Interviewer: The surface in question is a mostly helical patch on a DUF2786 domain-containing protein from Acetobacteraceae, covered by a nanobody.

Target: MRANDAAKLARVLALLGSDQDGERAAAALAAHRLMHRLGLTWDDVLMAKPEAEPARPVPPPPDLLGAVESRLRQAQRENEDLRRSIAQLRRRLEATIQRPPRRDEDD

Starting binder: EVQLVESGGGQVETGGSLRLSCQASGSTSSIIFTAWFRQRPGKEREFVATILGDDDGPTYGSSVKGRFTISRDNAKSTVYLQMNSLKPEDTAVYYCYALTDDDRSWGQGTQVTVSS

A model of the two together, with the target as the first chain:
Amino acid sequence: MRANDAAKLARVLALLGSDQDGERAAAALAAHRLMHRLGLTWDDVLMAKPEAEPARPVPPPPDLLGAVESRLRQAQRENEDLRRSIAQLRRRLEATIQRPPRRDEDD
Amino acid sequence: EVQLVESGGGQVETGGSLRLSCQASGSTSSIIFTAWFRQRPGKEREFVATILGDDDGPTYGSSVKGRFTISRDNAKSTVYLQMNSLKPEDTAVYYCYALTDDDRSWGQGTQVTVSS
Repeated sequence: MRANDAAKLARVLALLGSDQDGERAAAALAAHRLMHRLGLTWDDVLMAKPEAEPARPVPPPPDLLGAVESRLRQAQRENEDLRRSIAQLRRRLEATIQRPPRRDEDD
Repeated sequence: EVQLVESGGGQVETGGSLRLSCQASGSTSSIIFTAWFRQRPGKEREFVATILGDDDGPTYGSSVKGRFTISRDNAKSTVYLQMNSLKPEDTAVYYCYALTDDDRSWGQGTQVTVSS
């Protein structure tokens, strides 16, 4: 919900404190229409949790392009590491297969 | 702040029609909703109709639904109440009302009298 829309809703809901039945009725109808326009339910507004956990600050999210580039770089590094590991394992396997005959048996 | 001026009241026979106007001046872009209320003799002010600042879907009290139409002309900063099929029970002072970001405003009222 945008901050401007939340402020408007709060102003409308404040009228529910009016001593006049008519003002409370107008407030209820305006709030209903406003929620409909926003595509929200009262559960969305009243049961929503803050986006961040309340006990600790949440760092600002990176921009979307920056986040995708970071994940791409991470995936590329992981790919390079895995390729290096495969090459090392292949060299070890190749050395084991071509290992010279055991001298204990020959001598 | 917003000032509201009603016009269009008067006397009409049962079954007749009347159109009320509410012209807003001042900080009109801050209006969240506009409404019409009425005060019938011996009664408290009661809700009649409301319209959001940029919503074309108005809402009505049950006693006037189907007979009254609220509309808005943003170029003139004016809200209208078209009252059709009027009944003696509709006799009242009709008030324009606006809720803004900071405050609420009432017009001075315009008398509507429906004779038998």

Designer: Numbering is sequential along each chain, and mutations are always the binder's. The target offers hydrophobic V12, L15, A26, L29 and A30, bordered by basic K8, R11, R33 and R37 and acidic E23. Structures and outcomes here are computed predictions, not measurements.

Interviewer: The first trial is T to Y at position 50, which grazes target L29, and D to Q at 101, whose backbone bonds to R11. Does binding suffer?

Designer: It does, in the prediction. Y50 reaches L29 and A30 and Q101 keeps the bond, but binder F33 and L52 lose packing, perhaps through crowding.

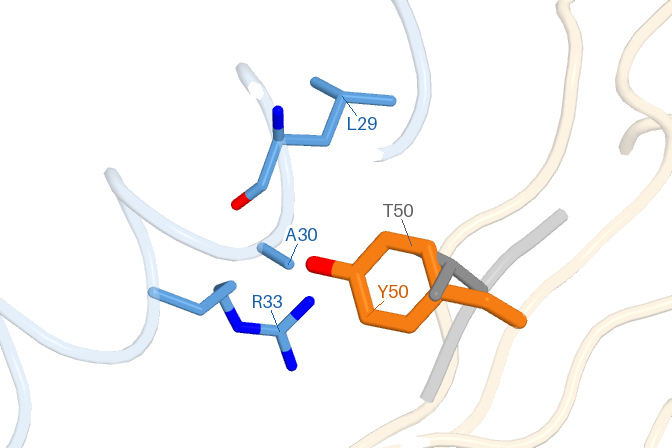
T to Y at 50 near target L29, A30 and R33, with old side chain gray, new orange and target blue. Throughout, dashed lines are the polar contacts of just the one model drawn; the text goes by what most predictions agree on, which may be fewer bonds.

Interviewer: How do G to S at 53, without steady contacts, and G to I at 57, backbone-bonded to target R33, alter the interaction?

Designer: Predicted binding strengthens, making this the baseline. S53 stays uninvolved, while I57 rests against R33 and binder D54 pairs with K8. Replacing glycines may steady CDR2.

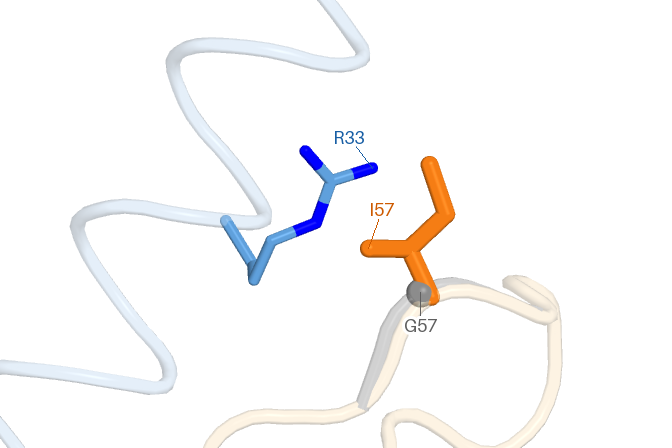
G to I at 57 beside target R33, superposed.

Interviewer: Would I to K at 32 and F to H at 33 help or hurt? I32 touches target K8 and R11; F33 covers V12, L15, A26 and A30.

Designer: Hurt badly, as modelled, leaving no reliable placement. Lysine beside positive charges and histidine on a hydrophobic patch are both suspect.

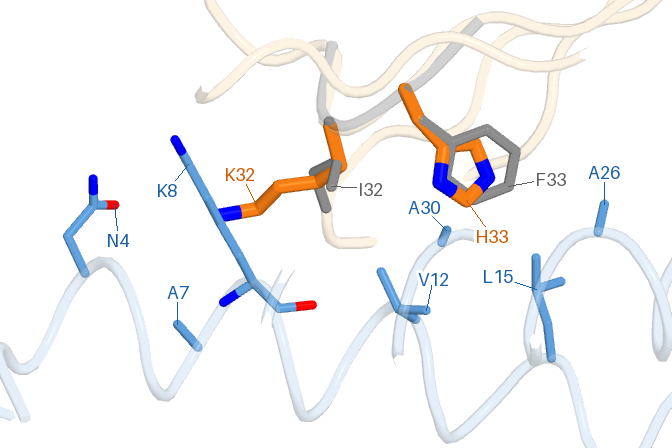
I to K at 32 and F to H at 33, overlaid near target K8, V12 and L15.

Interviewer: Is F to T at 33, on that patch, worth synthesizing with D to N at 103, backbone-bonded to target R11?

Designer: No, predicted binding is far worse and the arrangement uncertain. Threonine probably covers too little of the patch.

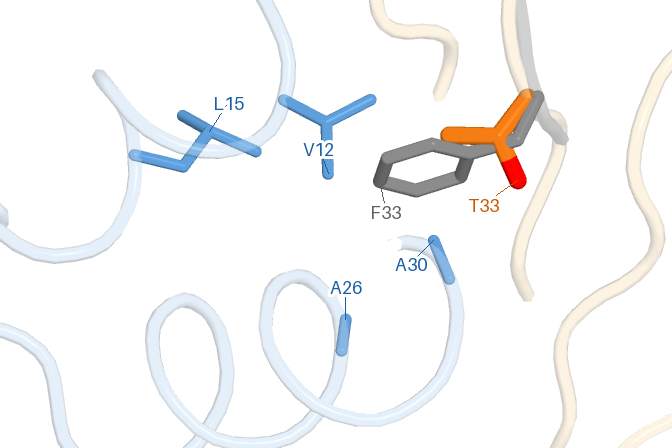
F to T at 33, overlaid near target V12, L15 and A30.

Interviewer: Better or worse with L to D at 99 and D to L at 102? L99 contacts target R11, V12 and L15; D102 brushes R11.

Designer: Much worse, the prediction says, with no dependable complex. Burying aspartate against hydrophobic residues is likely costly.

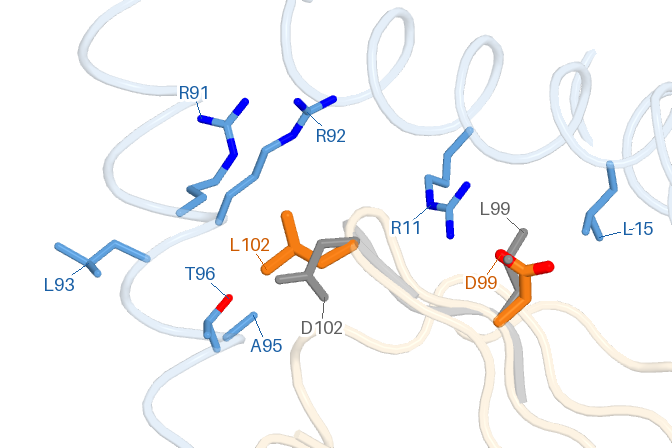
L to D at 99 and D to L at 102, overlaid near target R11 and L15.

Interviewer: Do L to R at 52, against target R33 and L34, and L to M at 99, against R11, V12 and L15, damage binding?

Designer: Severely, in the model, which cannot settle the complex. R33 may repel the arginine, so methionine's own effect is unknown.

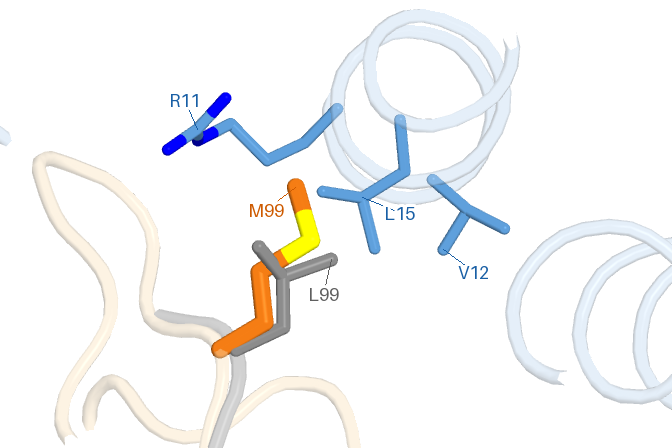
L to M at 99, overlaid near target R11, V12 and L15.

Interviewer: What follows from S to Y at 27, without steady contacts, and Y to K at 97, which touches and hydrogen-bonds target E23?

Designer: The predicted interaction weakens sharply, and its geometry is unclear. Lysine complements E23's charge but may not replace the ring's packing.

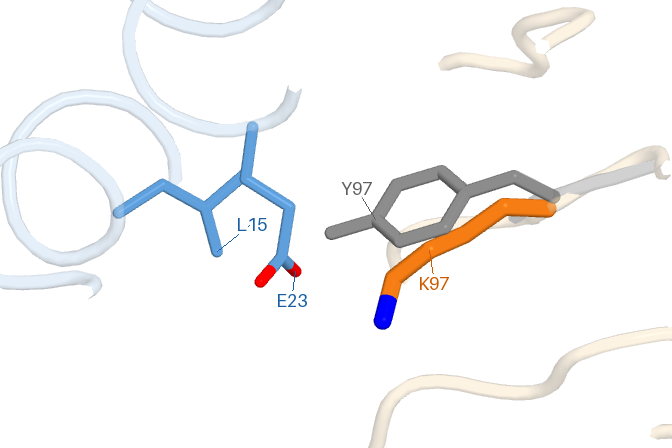
Y to K at 97, overlaid near target L15 and E23.

Interviewer: Would I to S at 57, against target R33, and Y to W at 97, bonded to E23, help or hurt?

Designer: Hurt, by prediction. S57 hydrogen-bonds R33, and W97 keeps E23 and adds L15. Yet binder F33, F37 and F47 each lose a contact, suggesting the larger ring displaces them.

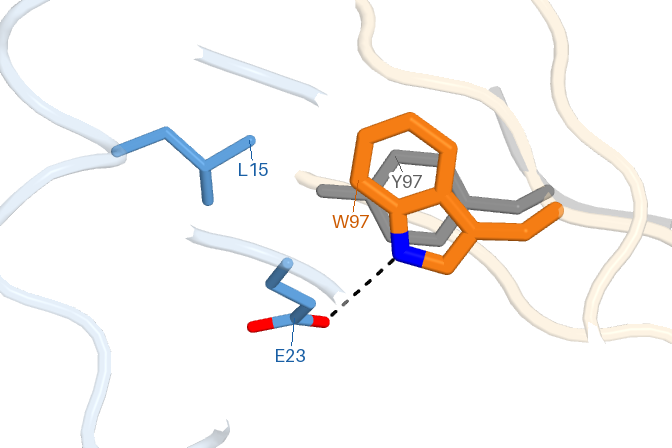
Y to W at 97 beside target L15 and E23.

Interviewer: Is T to L at 50, grazing target L29, worth making with I to P at 57, against R33?

Designer: Likely yes: predicted binding improves, and both enter the baseline. L50 reaches A26 and A30, plausibly filling a hydrophobic gap. P57 still touches R33, though binder D55 loses its salt bridge there.

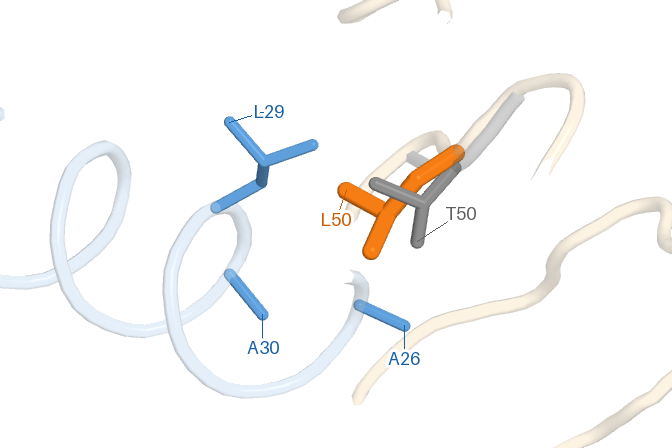
T to L at 50 near target A26, L29 and A30.

Interviewer: Better or worse with T to S at 34, lacking steady contacts, and D to E at 54, salt-bridged to target R37?

Designer: Better, as computed, so both are kept. S34 still makes no steady contact, while E54 bridges K8 and R37, probably through its longer reach. Some contacts with R11 and R33 disappear.

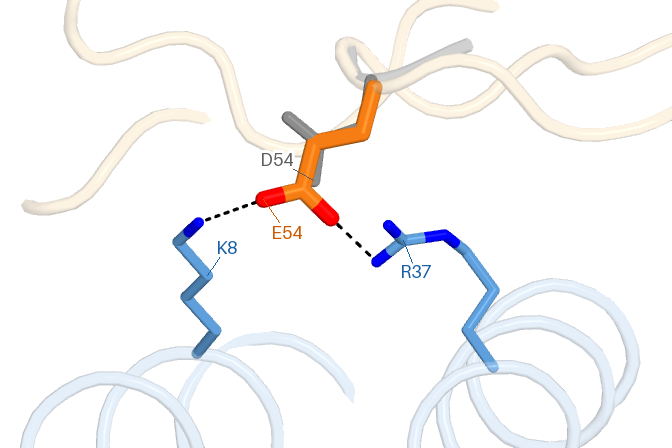
D to E at 54 near target K8 and R37, superposed.

Interviewer: Do L to M at 50, covering target A26, L29 and A30, and D to N at 103, brushing R11, impair binding?

Designer: They do, in the model. N103 stays marginal, M50 loses A26, and binder D56 loses its R33 salt bridge. Branched leucine may fit more snugly.

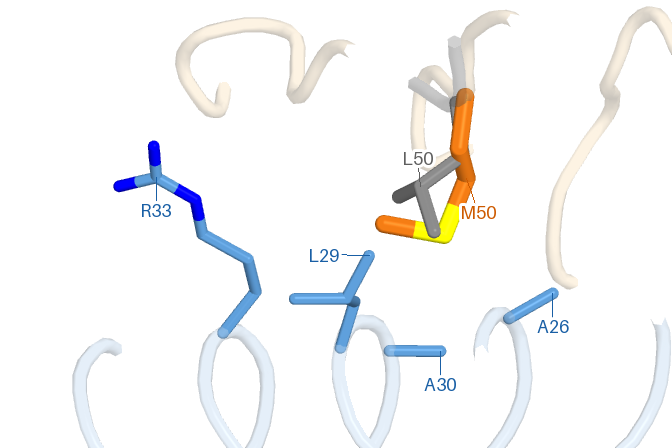
L to M at 50 near target A26, L29 and A30.

Interviewer: What is the effect of F to D at 33, on target V12, L15 and A30, with D to E at 103, brushing R11?

Designer: Predicted binding falls steeply, without a trustworthy structure. A charge on that hydrophobic patch is the likelier cause.

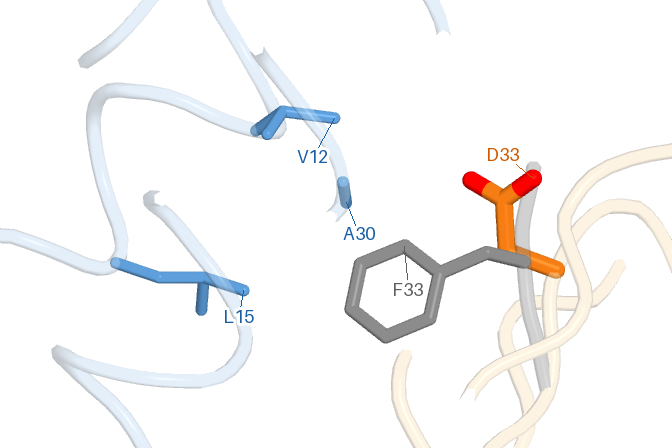
F to D at 33, overlaid near target V12, L15 and A30.

Interviewer: Would L to R at 50, on target A26, L29 and A30, help or hurt alongside D to E at 56, which salt-bridges R33 and touches R37?

Designer: Hurt greatly, the model suggests, and placement is uncertain. Arginine probably brings unwelcome charge and length to a nonpolar site.

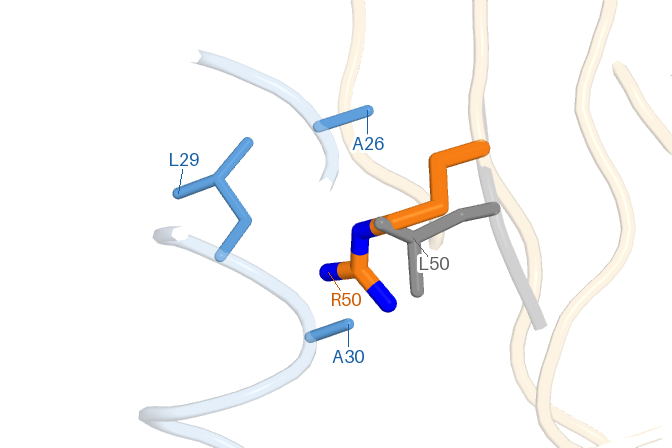
L to R at 50 near target A26, L29 and A30.

Interviewer: Is I to N at 32, against target K8 and R11, worth making with F to I at 33, on V12, L15 and A30?

Designer: No, expected binding is far poorer, with no convincing fit. Hydrophobicity alone may not suffice at 33, though N32 could also be responsible.

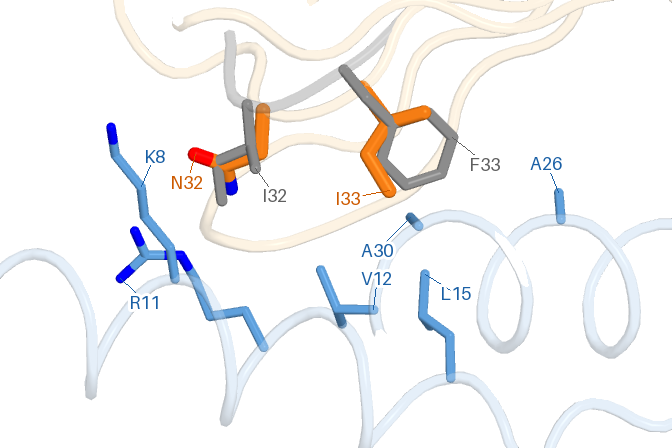
I to N at 32 and F to I at 33 near target K8, R11, V12 and L15.

Interviewer: Better or worse with L to T at 50, on target A26, L29 and A30, and E to D at 54, bridging K8 and R37?

Designer: Far worse, by prediction. T50 only skims L29, and D54 holds R37 without K8. Both seem too short, although neighboring binder residues regain some packing.

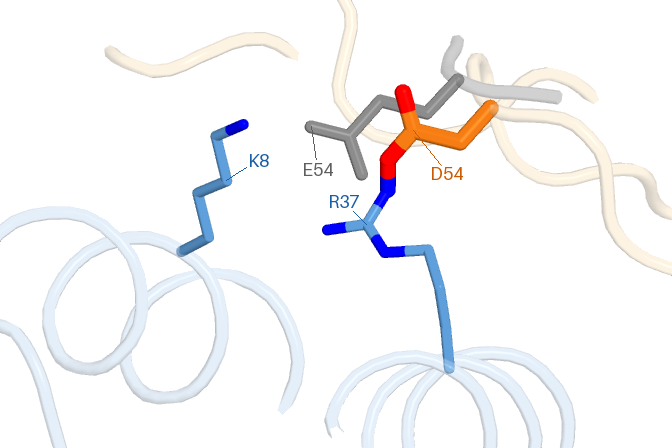
E to D at 54 near target K8 and R37.

Interviewer: Do L to W at 50, on target A26, L29 and A30, and D to S at 101, backbone-bonded to R11, harm binding?

Designer: Heavily, as modelled, and no clear arrangement emerges. Tryptophan is probably too bulky here.

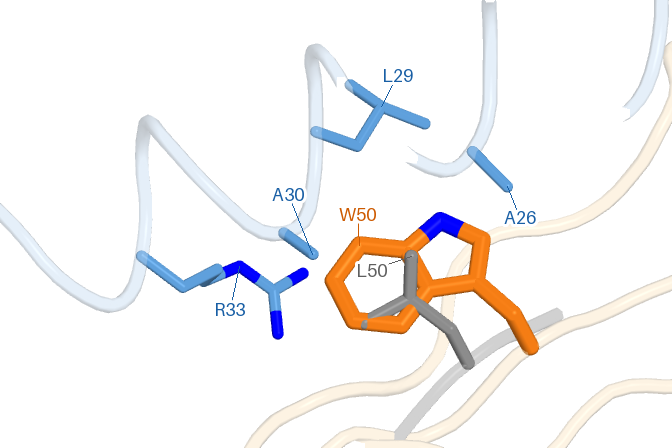
L to W at 50 near target A26, L29 and A30.

Interviewer: How do D to Y at 55, backbone-bonded to target R37, and T to I at 59, touching L29, change things?

Designer: The predicted interaction weakens. I59 adds R33, but Y55 makes no steady contact and binder E54 loses K8. This basic edge may prefer an acidic loop.

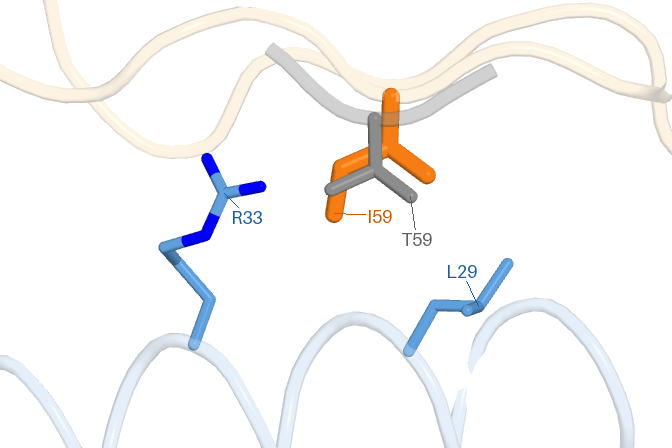
T to I at 59 near target L29 and R33.

Interviewer: Would Y to R at 97, bonded to target E23, and D to E at 101, backbone-bonded to R11, help or hurt?

Designer: Hurt substantially, in the prediction, leaving the structure unresolved. As with lysine, positive charge seems a poor substitute for tyrosine's shape.

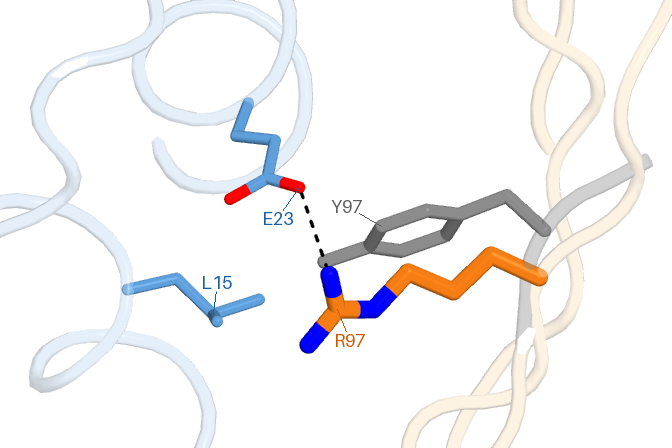
Y to R at 97 near target L15 and E23.

Interviewer: Is L to T at 50, on target A26, L29 and A30, worth making with D to Y at 102, backbone-bonded to R11?

Designer: No, computed binding is much worse. Y102 keeps the bond, but T50 barely reaches L29 and binder E54 loses K8. Two setbacks with this threonine point toward leucine's packing, without isolating it.

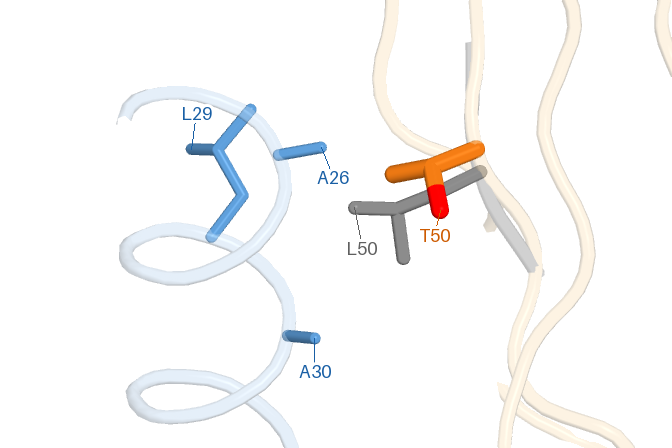
L to T at 50 near target A26, L29 and A30.

Interviewer: Which design is best overall?

Designer: The one carrying S34, L50, S53, E54 and P57. Its predicted binding is far better than the start's, with a confidently modelled interface.

Final binder: EVQLVESGGGQVETGGSLRLSCQASGSTSSIIFSAWFRQRPGKEREFVALILSEDDPPTYGSSVKGRFTISRDNAKSTVYLQMNSLKPEDTAVYYCYALTDDDRSWGQGTQVTVSS

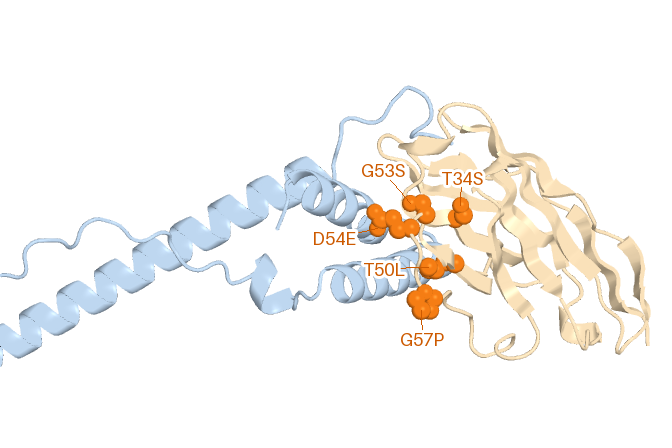
The final complex, target pale blue and binder pale orange, with changed side chains as orange spheres.

Interviewer: What does this target want from a binder?

Designer: The predictions favor a closely fitted hydrophobic center: binder F33 and L99 over target V12 and L15, a medium-sized leucine at 50 over A26, L29 and A30, and framework F37 and F47 alongside. Around it, they favor acidic binder E54 and D56 facing target K8, R37 and R33, binder Y97 and R104 engaging E23, and CDR3 backbone bonds to R11. They disfavor charge at 33, 50 or 99, small side chains at 33 or 50, bulky rings at 50, and positive residues at 32, 52 or 97. Because the mutations come in pairs, each individual preference remains an inference.